# Designing a minibinder against an Alteromonadales S9 peptidase

The target was a peptidase S9 prolyl oligopeptidase catalytic domain-containing protein from Alteromonadales.

Target sequence: MYVVGASYGGYAAAMAAVKTPDLFRCAVSFAGVSDLRNIVFKSRYYTNKKFVEHQMGKDVDNLIARSPFYQAKRINIPMLLLHGASDTVVNVRQSQRFYQKLLDLNKPVEYIELADGDHYLSIQRNRHKAFTAIDEFFKQHLVSPK

Starting binder sequence: SEEEEELTKLAKELMKEMKKEEKKLKKLLKKYEKKLKDDDDDDDDAKELASFIAAFFFSVLAIIPP

Computed backbone of the complex, before any changes:
Amino acid sequence: MYVVGASYGGYAAAMAAVKTPDLFRCAVSFAGVSDLRNIVFKSRYYTNKKFVEHQMGKDVDNLIARSPFYQAKRINIPMLLLHGASDTVVNVRQSQRFYQKLLDLNKPVEYIELADGDHYLSIQRNRHKAFTAIDEFFKQHLVSPK
Amino acid sequence: SEEEEELTKLAKELMKEMKKEEKKLKKLLKKYEKKLKDDDDDDDDAKELASFIAAFFFSVLAIIPP
Repeated sequence: MYVVGASYGGYAAAMAAVKTPDLFRCAVSFAGVSDLRNIVFKSRYYTNKKFVEHQMGKDVDNLIARSPFYQAKRINIPMLLLHGASDTVVNVRQSQRFYQKLLDLNKPVEYIELADGDHYLSIQRNRHKAFTAIDEFFKQHLVSPK
Repeated sequence: SEEEEELTKLAKELMKEMKKEEKKLKKLLKKYEKKLKDDDDDDDDAKELASFIAAFFFSVLAIIPP
């Protein structure tokens, strides 16, 4: 089986690779979140960071546990990550950091950053590049050991 | 074939489970948004998280059997 998703679906595809590595031959994440702790606890709450962390310590741990970034060592299937460079919904660093983490762990990963790309693939050239890359990625992984 | 039917059934069950987990995550993030709003100093962070939740969960997910 393959899994592919966009936005929440991109997050879910990455978590499928973490939780059920034996069921999927590969996974594709477009504009996904890898680090929920970073989504919730951005620098904008810096003035109250210490107080919020004190009250929300268990919630921080819960977000870490639900984030593919901190579970990346459990991923053993090929991953394709795609992200728009100008995505204002999910910052491109979510995929950039996840890509680097998987590379550092020697995991099979490919990353495509779409120039001027948004969250919705509004630019036709970016849509063409993204779907072409996904198609080629799936063709590369048609053979299943099971 | 019988194998394709079994994999299709498994894919449907996994999709159902992933949609269930989506609802749980959305509820969790809304809980954190509320906690940030209750802190007088975090109103902008709560507003940003609310905007993220609204856009992030309009998504596409597919499980493709062989």

All structures and binding outcomes here were computed predictions, not laboratory measurements.

## The first helix and the terminal strand

Trial 1 combined E22Y and L36V in the binder's first helix. Glu22 had packed and hydrogen-bonded with target Tyr8, while binder Leu36 had grazed target Val40. After these mutations, the binder was predicted to bind far more loosely. It could not be placed reliably on the target, so contacts offered no explanation.

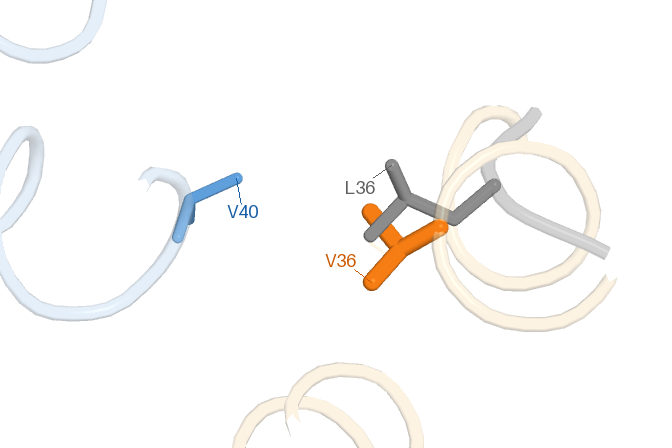
L36V near target Val40, overlaid on the earlier pose, with the old side chain gray, the new one orange and target residues blue. Here and below, any dashes link polar atoms that lie close in one sampled model; a bond that most other predictions lack is treated as absent in the text.

Trial 2 introduced V60Y, A62I and I64F into the starting design's strand. The original residues had paired backbones with target Ala6, Val4 and Tyr2, respectively, and Ile64 had also touched target Phe138. Given these mutations, the model expected greatly diminished binding. No dependable pose emerged, and the larger side chains may together have crowded the pairing.

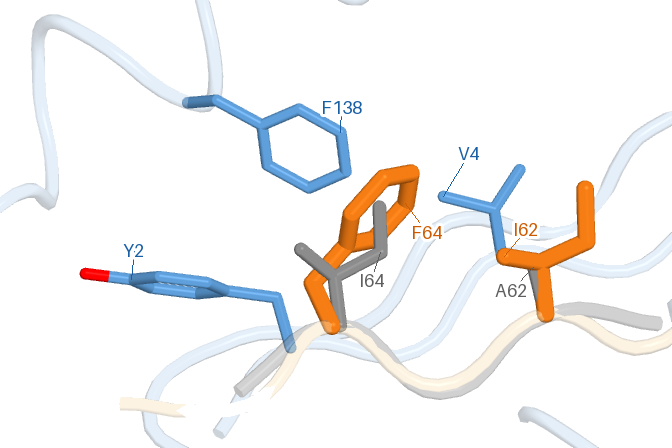
I64F and A62I with target Tyr2, Val4 and Phe138.

Trial 3 paired S59F, in the loop before the strand, with I64E. Ser59 had rested against target Ser7 and Tyr8, and Ile64 against target Tyr2 and Phe138. In prediction, the mutant looked like a large step backward. Its placement was uncertain, but bulk in the loop or charge beside aromatic rings could have been responsible.

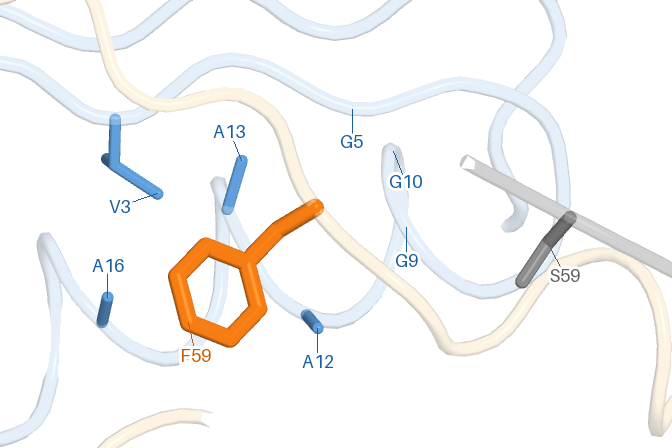
S59F overlaid on the earlier pose, with target residues including Val3, Gly5, Gly9 and Ala13.

## The second helix and its neighbors

Trial 4 made L28F in the first helix, A55I in the second and A62V in the strand, where the old residues had met target Arg66, Val89 and Val4, respectively. Predicted binding afterward was much weaker. Without a trustworthy pose, the loss could not be traced to any one enlargement.

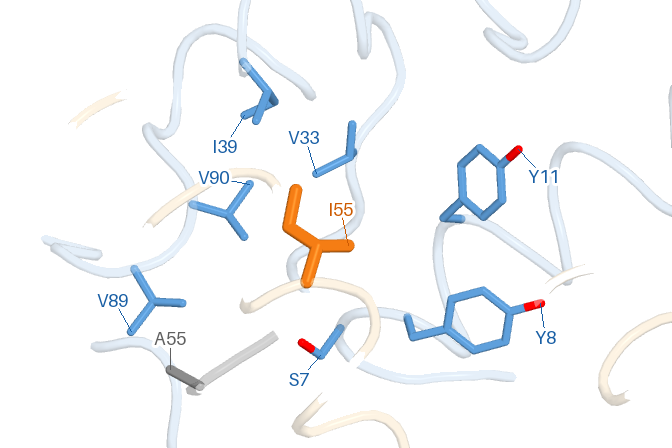
A55I overlaid on the earlier pose, with target residues including Tyr8, Val33, Val89 and Val90.

Trial 5 combined L10F, F52L and F56N. First-helix Leu10 had touched target Met1 and Leu23. In the second helix, Phe52 had covered target Val33 and Ile39, and Phe56 had lain against target Ser7, Tyr8, Val33 and Val90. After these mutations, the binder was expected to hold on far more loosely. No reliable complex emerged, plausibly because a largely hydrophobic patch had lost its aromatic cover, although L10F could have contributed.

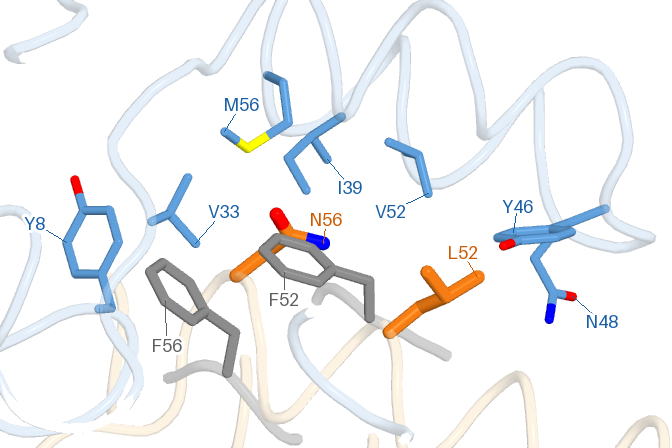
F56N and F52L with target residues including Tyr8, Val33 and Ile39.

Trial 6 tested E48L alone, replacing a second-helix glutamate that had formed a salt bridge with target Lys42. Given E48L, the model expected sharply diminished binding and could not settle on a pose. Losing the charge pair was a possible cause, but that remained unconfirmed.

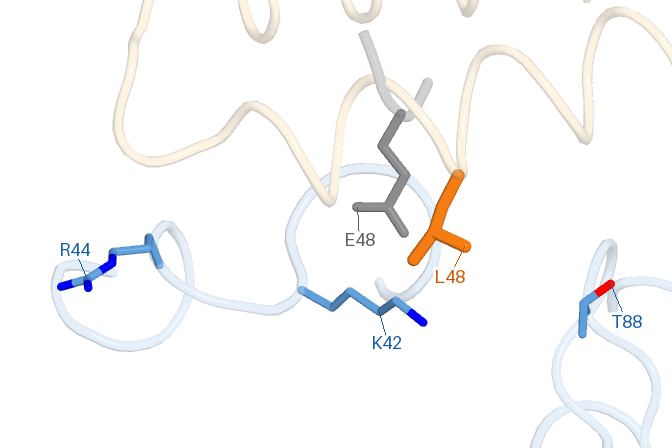
E48L with target Lys42, Arg44 and Thr88.

Trial 7 paired E22A with L49Y. Glu22 had contacted target Tyr8, and second-helix Leu49 had brushed target Ile39 and Val40. As modelled, the mutant looked like a wash, so the starting sequence remained the working design. Ala22 kept the packing and backbone hydrogen bond, suggesting that neither required glutamate, and Tyr49 stayed peripheral. Binder Glu48 lost its salt bridge while binder Lys31 gained one with target Asp59, so the bridge at position 48 was apparently not indispensable.

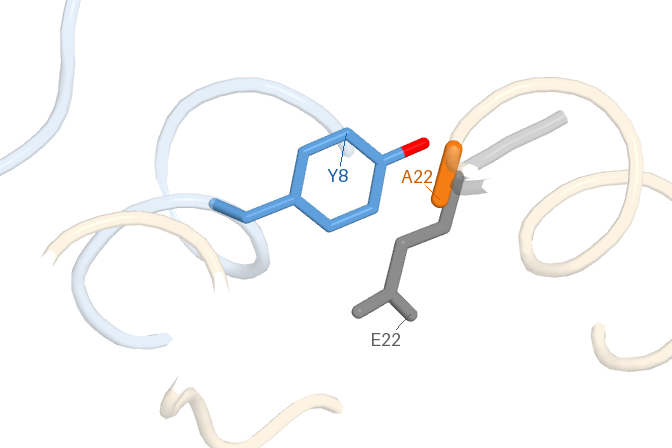
E22A beside target Tyr8.

## The surface around target Val40 and the strand's middle

Trial 8 made L29F in the first helix, where leucine had only skimmed target Val40 and Leu63. Predicted binding after L29F was stronger, and the mutant became the working design. Phe29 packed against target Val40, probably because its larger ring filled space that leucine had left open. The salt bridge from binder Lys31 to target Asp59 also appeared.

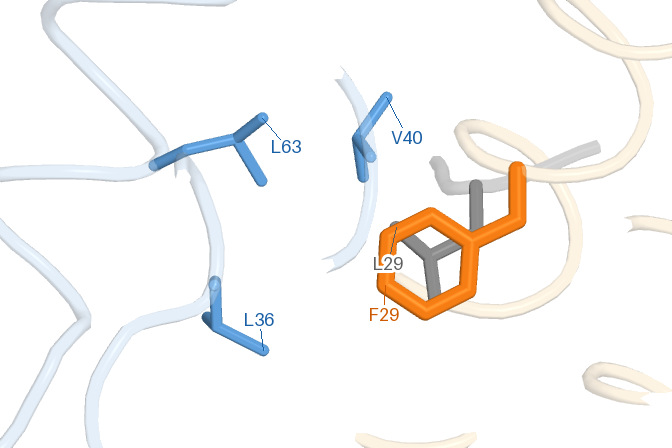
L29F with target Leu36, Val40 and Leu63.

Trial 9 made F29V, removing the ring that lay against target Val40. After F29V, the binder was predicted to bind more loosely, and Phe29 was retained. Val29 still reached the same residue, suggesting that the extent of hydrophobic coverage mattered more than contact alone.

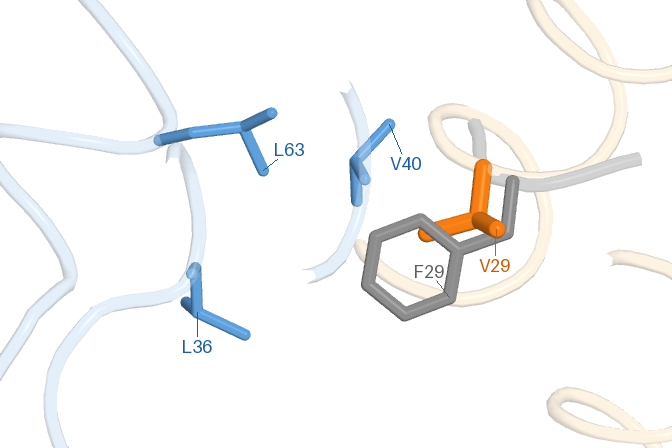
F29V with target Leu36, Val40 and Leu63.

Trial 10 combined L61A and A62Y in the strand. Leu61 had nestled against target Gly9, Ala12 and Ala13, and Ala62 had paired with target Val4. Given these mutations, the model expected diminished binding, and neither was kept. Ala61 reached only target Gly9, while Tyr62 preserved the backbone bond without adding packing. The small target residues probably needed a long side chain to cover them, although the two effects were not separated.

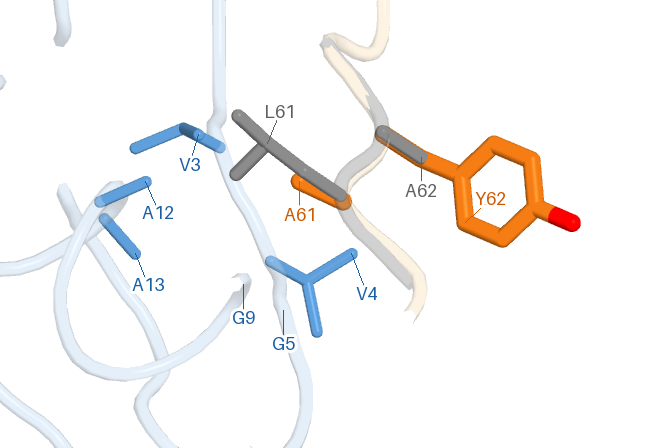
L61A and A62Y with target Val3, Val4, Gly5, Gly9, Ala12 and Ala13.

Trial 11 made L28G in the first helix, where leucine had been lying against target Asp59 and Leu63. The mutant looked like a major setback in prediction and was discarded. Gly28 made no lasting contact. Glycine removes the side chain and tends to destabilize helices, and either effect could have mattered.

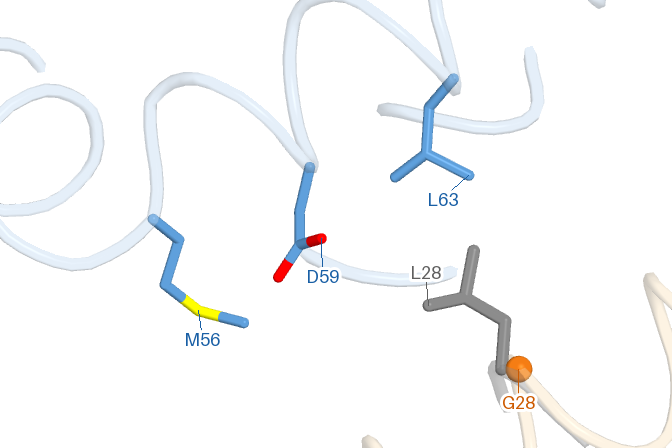
L28G with target Met56, Asp59 and Leu63.

## The rim near target Arg44 and other helical contacts

Trial 12 combined L36Y, E48F and A55E across both helices. Binder Leu36 had grazed target Arg44, Glu48 had formed its salt bridge with target Lys42, and Ala55 had touched target Val89. Computed binding afterward was stronger, and all three mutations entered the working design.

Tyr36 lay against target Arg44 and hydrogen-bonded to the backbone of target Val40. Phe48 packed against target Lys42, and Glu55 kept its predecessor's contact while adding a hydrogen bond to target Tyr120. Aromatic rings suit the long, positively charged side chains of lysine and arginine, which might explain why position 48 accommodated phenylalanine when leucine had fared poorly. The other mutations could equally have offset a cost there.

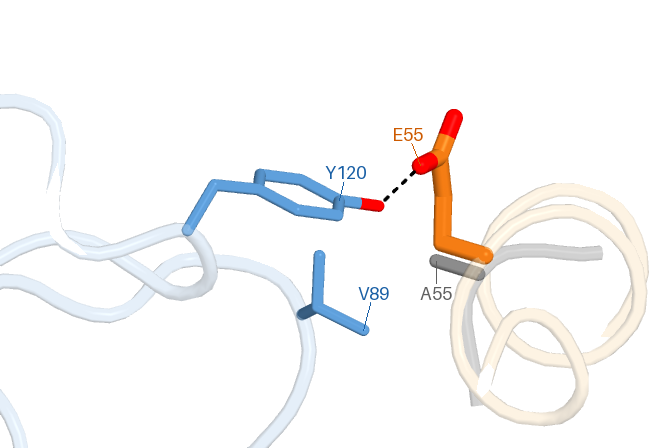
A55E with target Val89 and Tyr120.

Trial 13 made L7Y, L25N and Y36D in the first helix. Leu7 had touched target Met1 and Leu23, Leu25 target Tyr11 and Leu36, and Tyr36 target Val40 and Arg44. After these mutations, the binder was predicted to bind far less tightly, and the working design stood. Tyr7 retained only target Met1, Asn25 hydrogen-bonded to target Tyr8, Tyr11 and Arg66, and Asp36 formed a salt bridge with target Arg44 but lost the backbone bond. The new polar contacts apparently did not repay the losses, perhaps because polar groups must shed water to enter an interface.

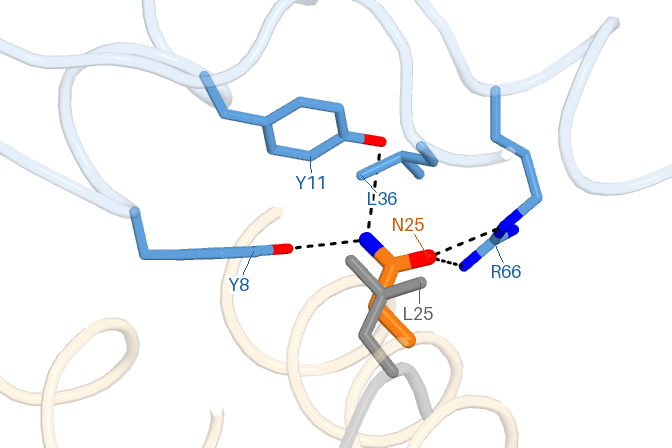
L25N with target Tyr8, Tyr11, Leu36 and Arg66.

## The target's amino-terminal segment

Trial 14 combined Y36L, A62L and I63W. Tyr36 had engaged target Val40 and Arg44, Ala62 had paired with target Val4, and Ile63 had rested on target Phe24. Given these mutations, the model expected greatly diminished binding, and none was adopted. Binder Leu36 had no stable partner, Leu62 kept only the backbone bond, and Trp63 met target Met1 instead of Phe24. Losing the tyrosine and fitting a bulky tryptophan could both have been costly.

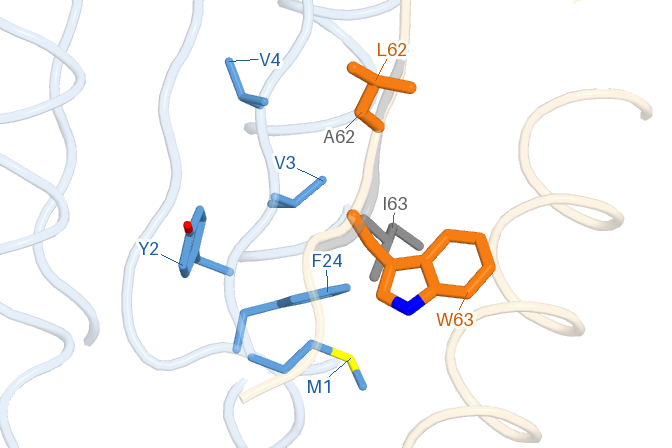
I63W and A62L with target Met1, Tyr2, Val3, Val4 and Phe24.

Trial 15 made L7M, L25M and P65A. Leu7 had contacted target Met1 and Leu23, Leu25 target Tyr11 and Leu36, and Pro65, in the tail, had brushed target Met1. In prediction, the mutant looked no better or worse and was not carried forward. Both methionines preserved the leucines' contacts, Met25 also reached target Tyr8, and Ala65 stayed marginal, although binder Ile64 and Pro66 lost some packing. The two helical sites seemed to tolerate a similar hydrophobic residue.

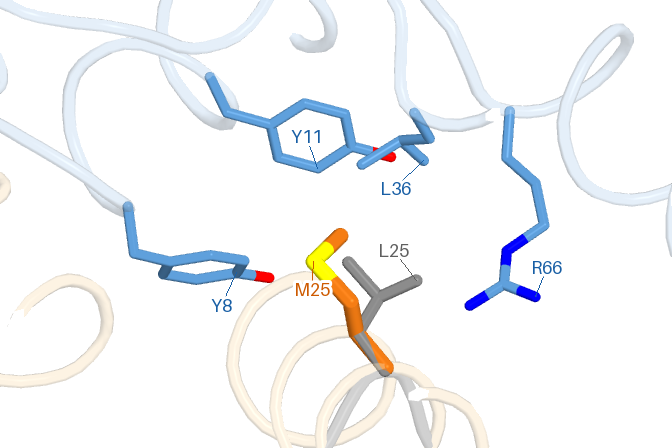
L25M with target Tyr8, Tyr11, Leu36 and Arg66.

Trial 16 paired V60W in the strand with P66N at the binder's end. Val60 had shared a backbone hydrogen bond with target Ala6, and Pro66 had touched target Met1. Predicted binding afterward was stronger, and both mutations were kept. Trp60 preserved the bond and spread across target Val4, Gly5 and Ala6, while Asn66 hydrogen-bonded to target Tyr2. That run of small residues probably left room for a broad ring, although either mutation could have supplied the gain.

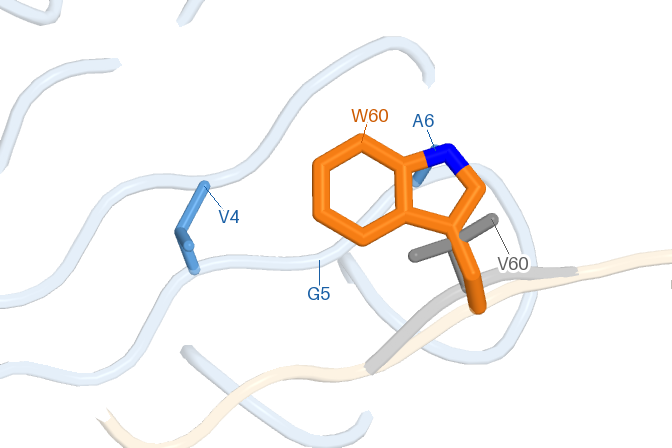
V60W with target Val4, Gly5 and Ala6.

## The whole interface

The best design carried L29F, L36Y, E48F, A55E, V60W and P66N, and its predicted binding was far better than that of the start.

Final binder sequence: SEEEEELTKLAKELMKEMKKEEKKLKKLFKKYEKKYKDDDDDDDDAKFLASFIAEFFFSWLAIIPN

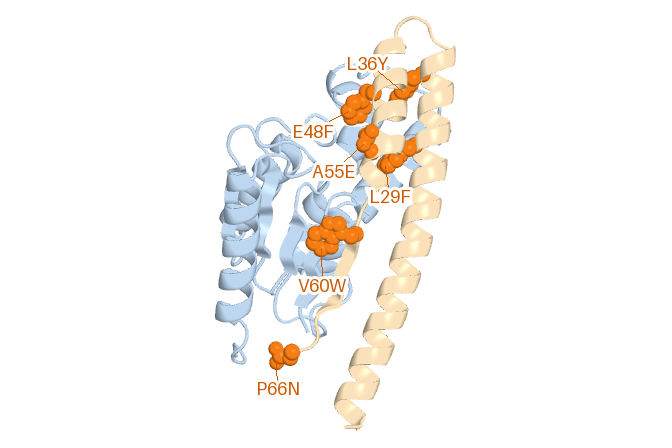
The final complex, with the target pale blue, the binder pale orange and side chains that differ from the start as orange spheres.

The predictions favored a binder strand paired with target Tyr2, Val4 and Ala6, with aliphatic side chains at binder positions 61, 63 and 64. On the helices, they favored leucine or methionine at 7 and 25, leucine at 28, and phenylalanine at 29, 52 and 56. Of these preferences, only those at 28 and 29 were tested singly. In combination, the predictions also favored aromatic rings at binder positions 36, 48 and 60, facing target Arg44, Lys42 and Gly5, and hydrogen-bonding side chains at 55 and 66, facing target Tyr120 and Tyr2.

The predictions argued against shrinking binder residues 28 or 29 and against leucine at 48. Less conclusively, they disfavored shortening Leu61 or trading hydrophobic packing for polar groups at 25, 56 or 64. Every variant that enlarged binder Ser59, Ala62 or Ile63 also fared worse, though always alongside other mutations. Added bulk was favored where it reached more target surface and left the existing packing largely intact.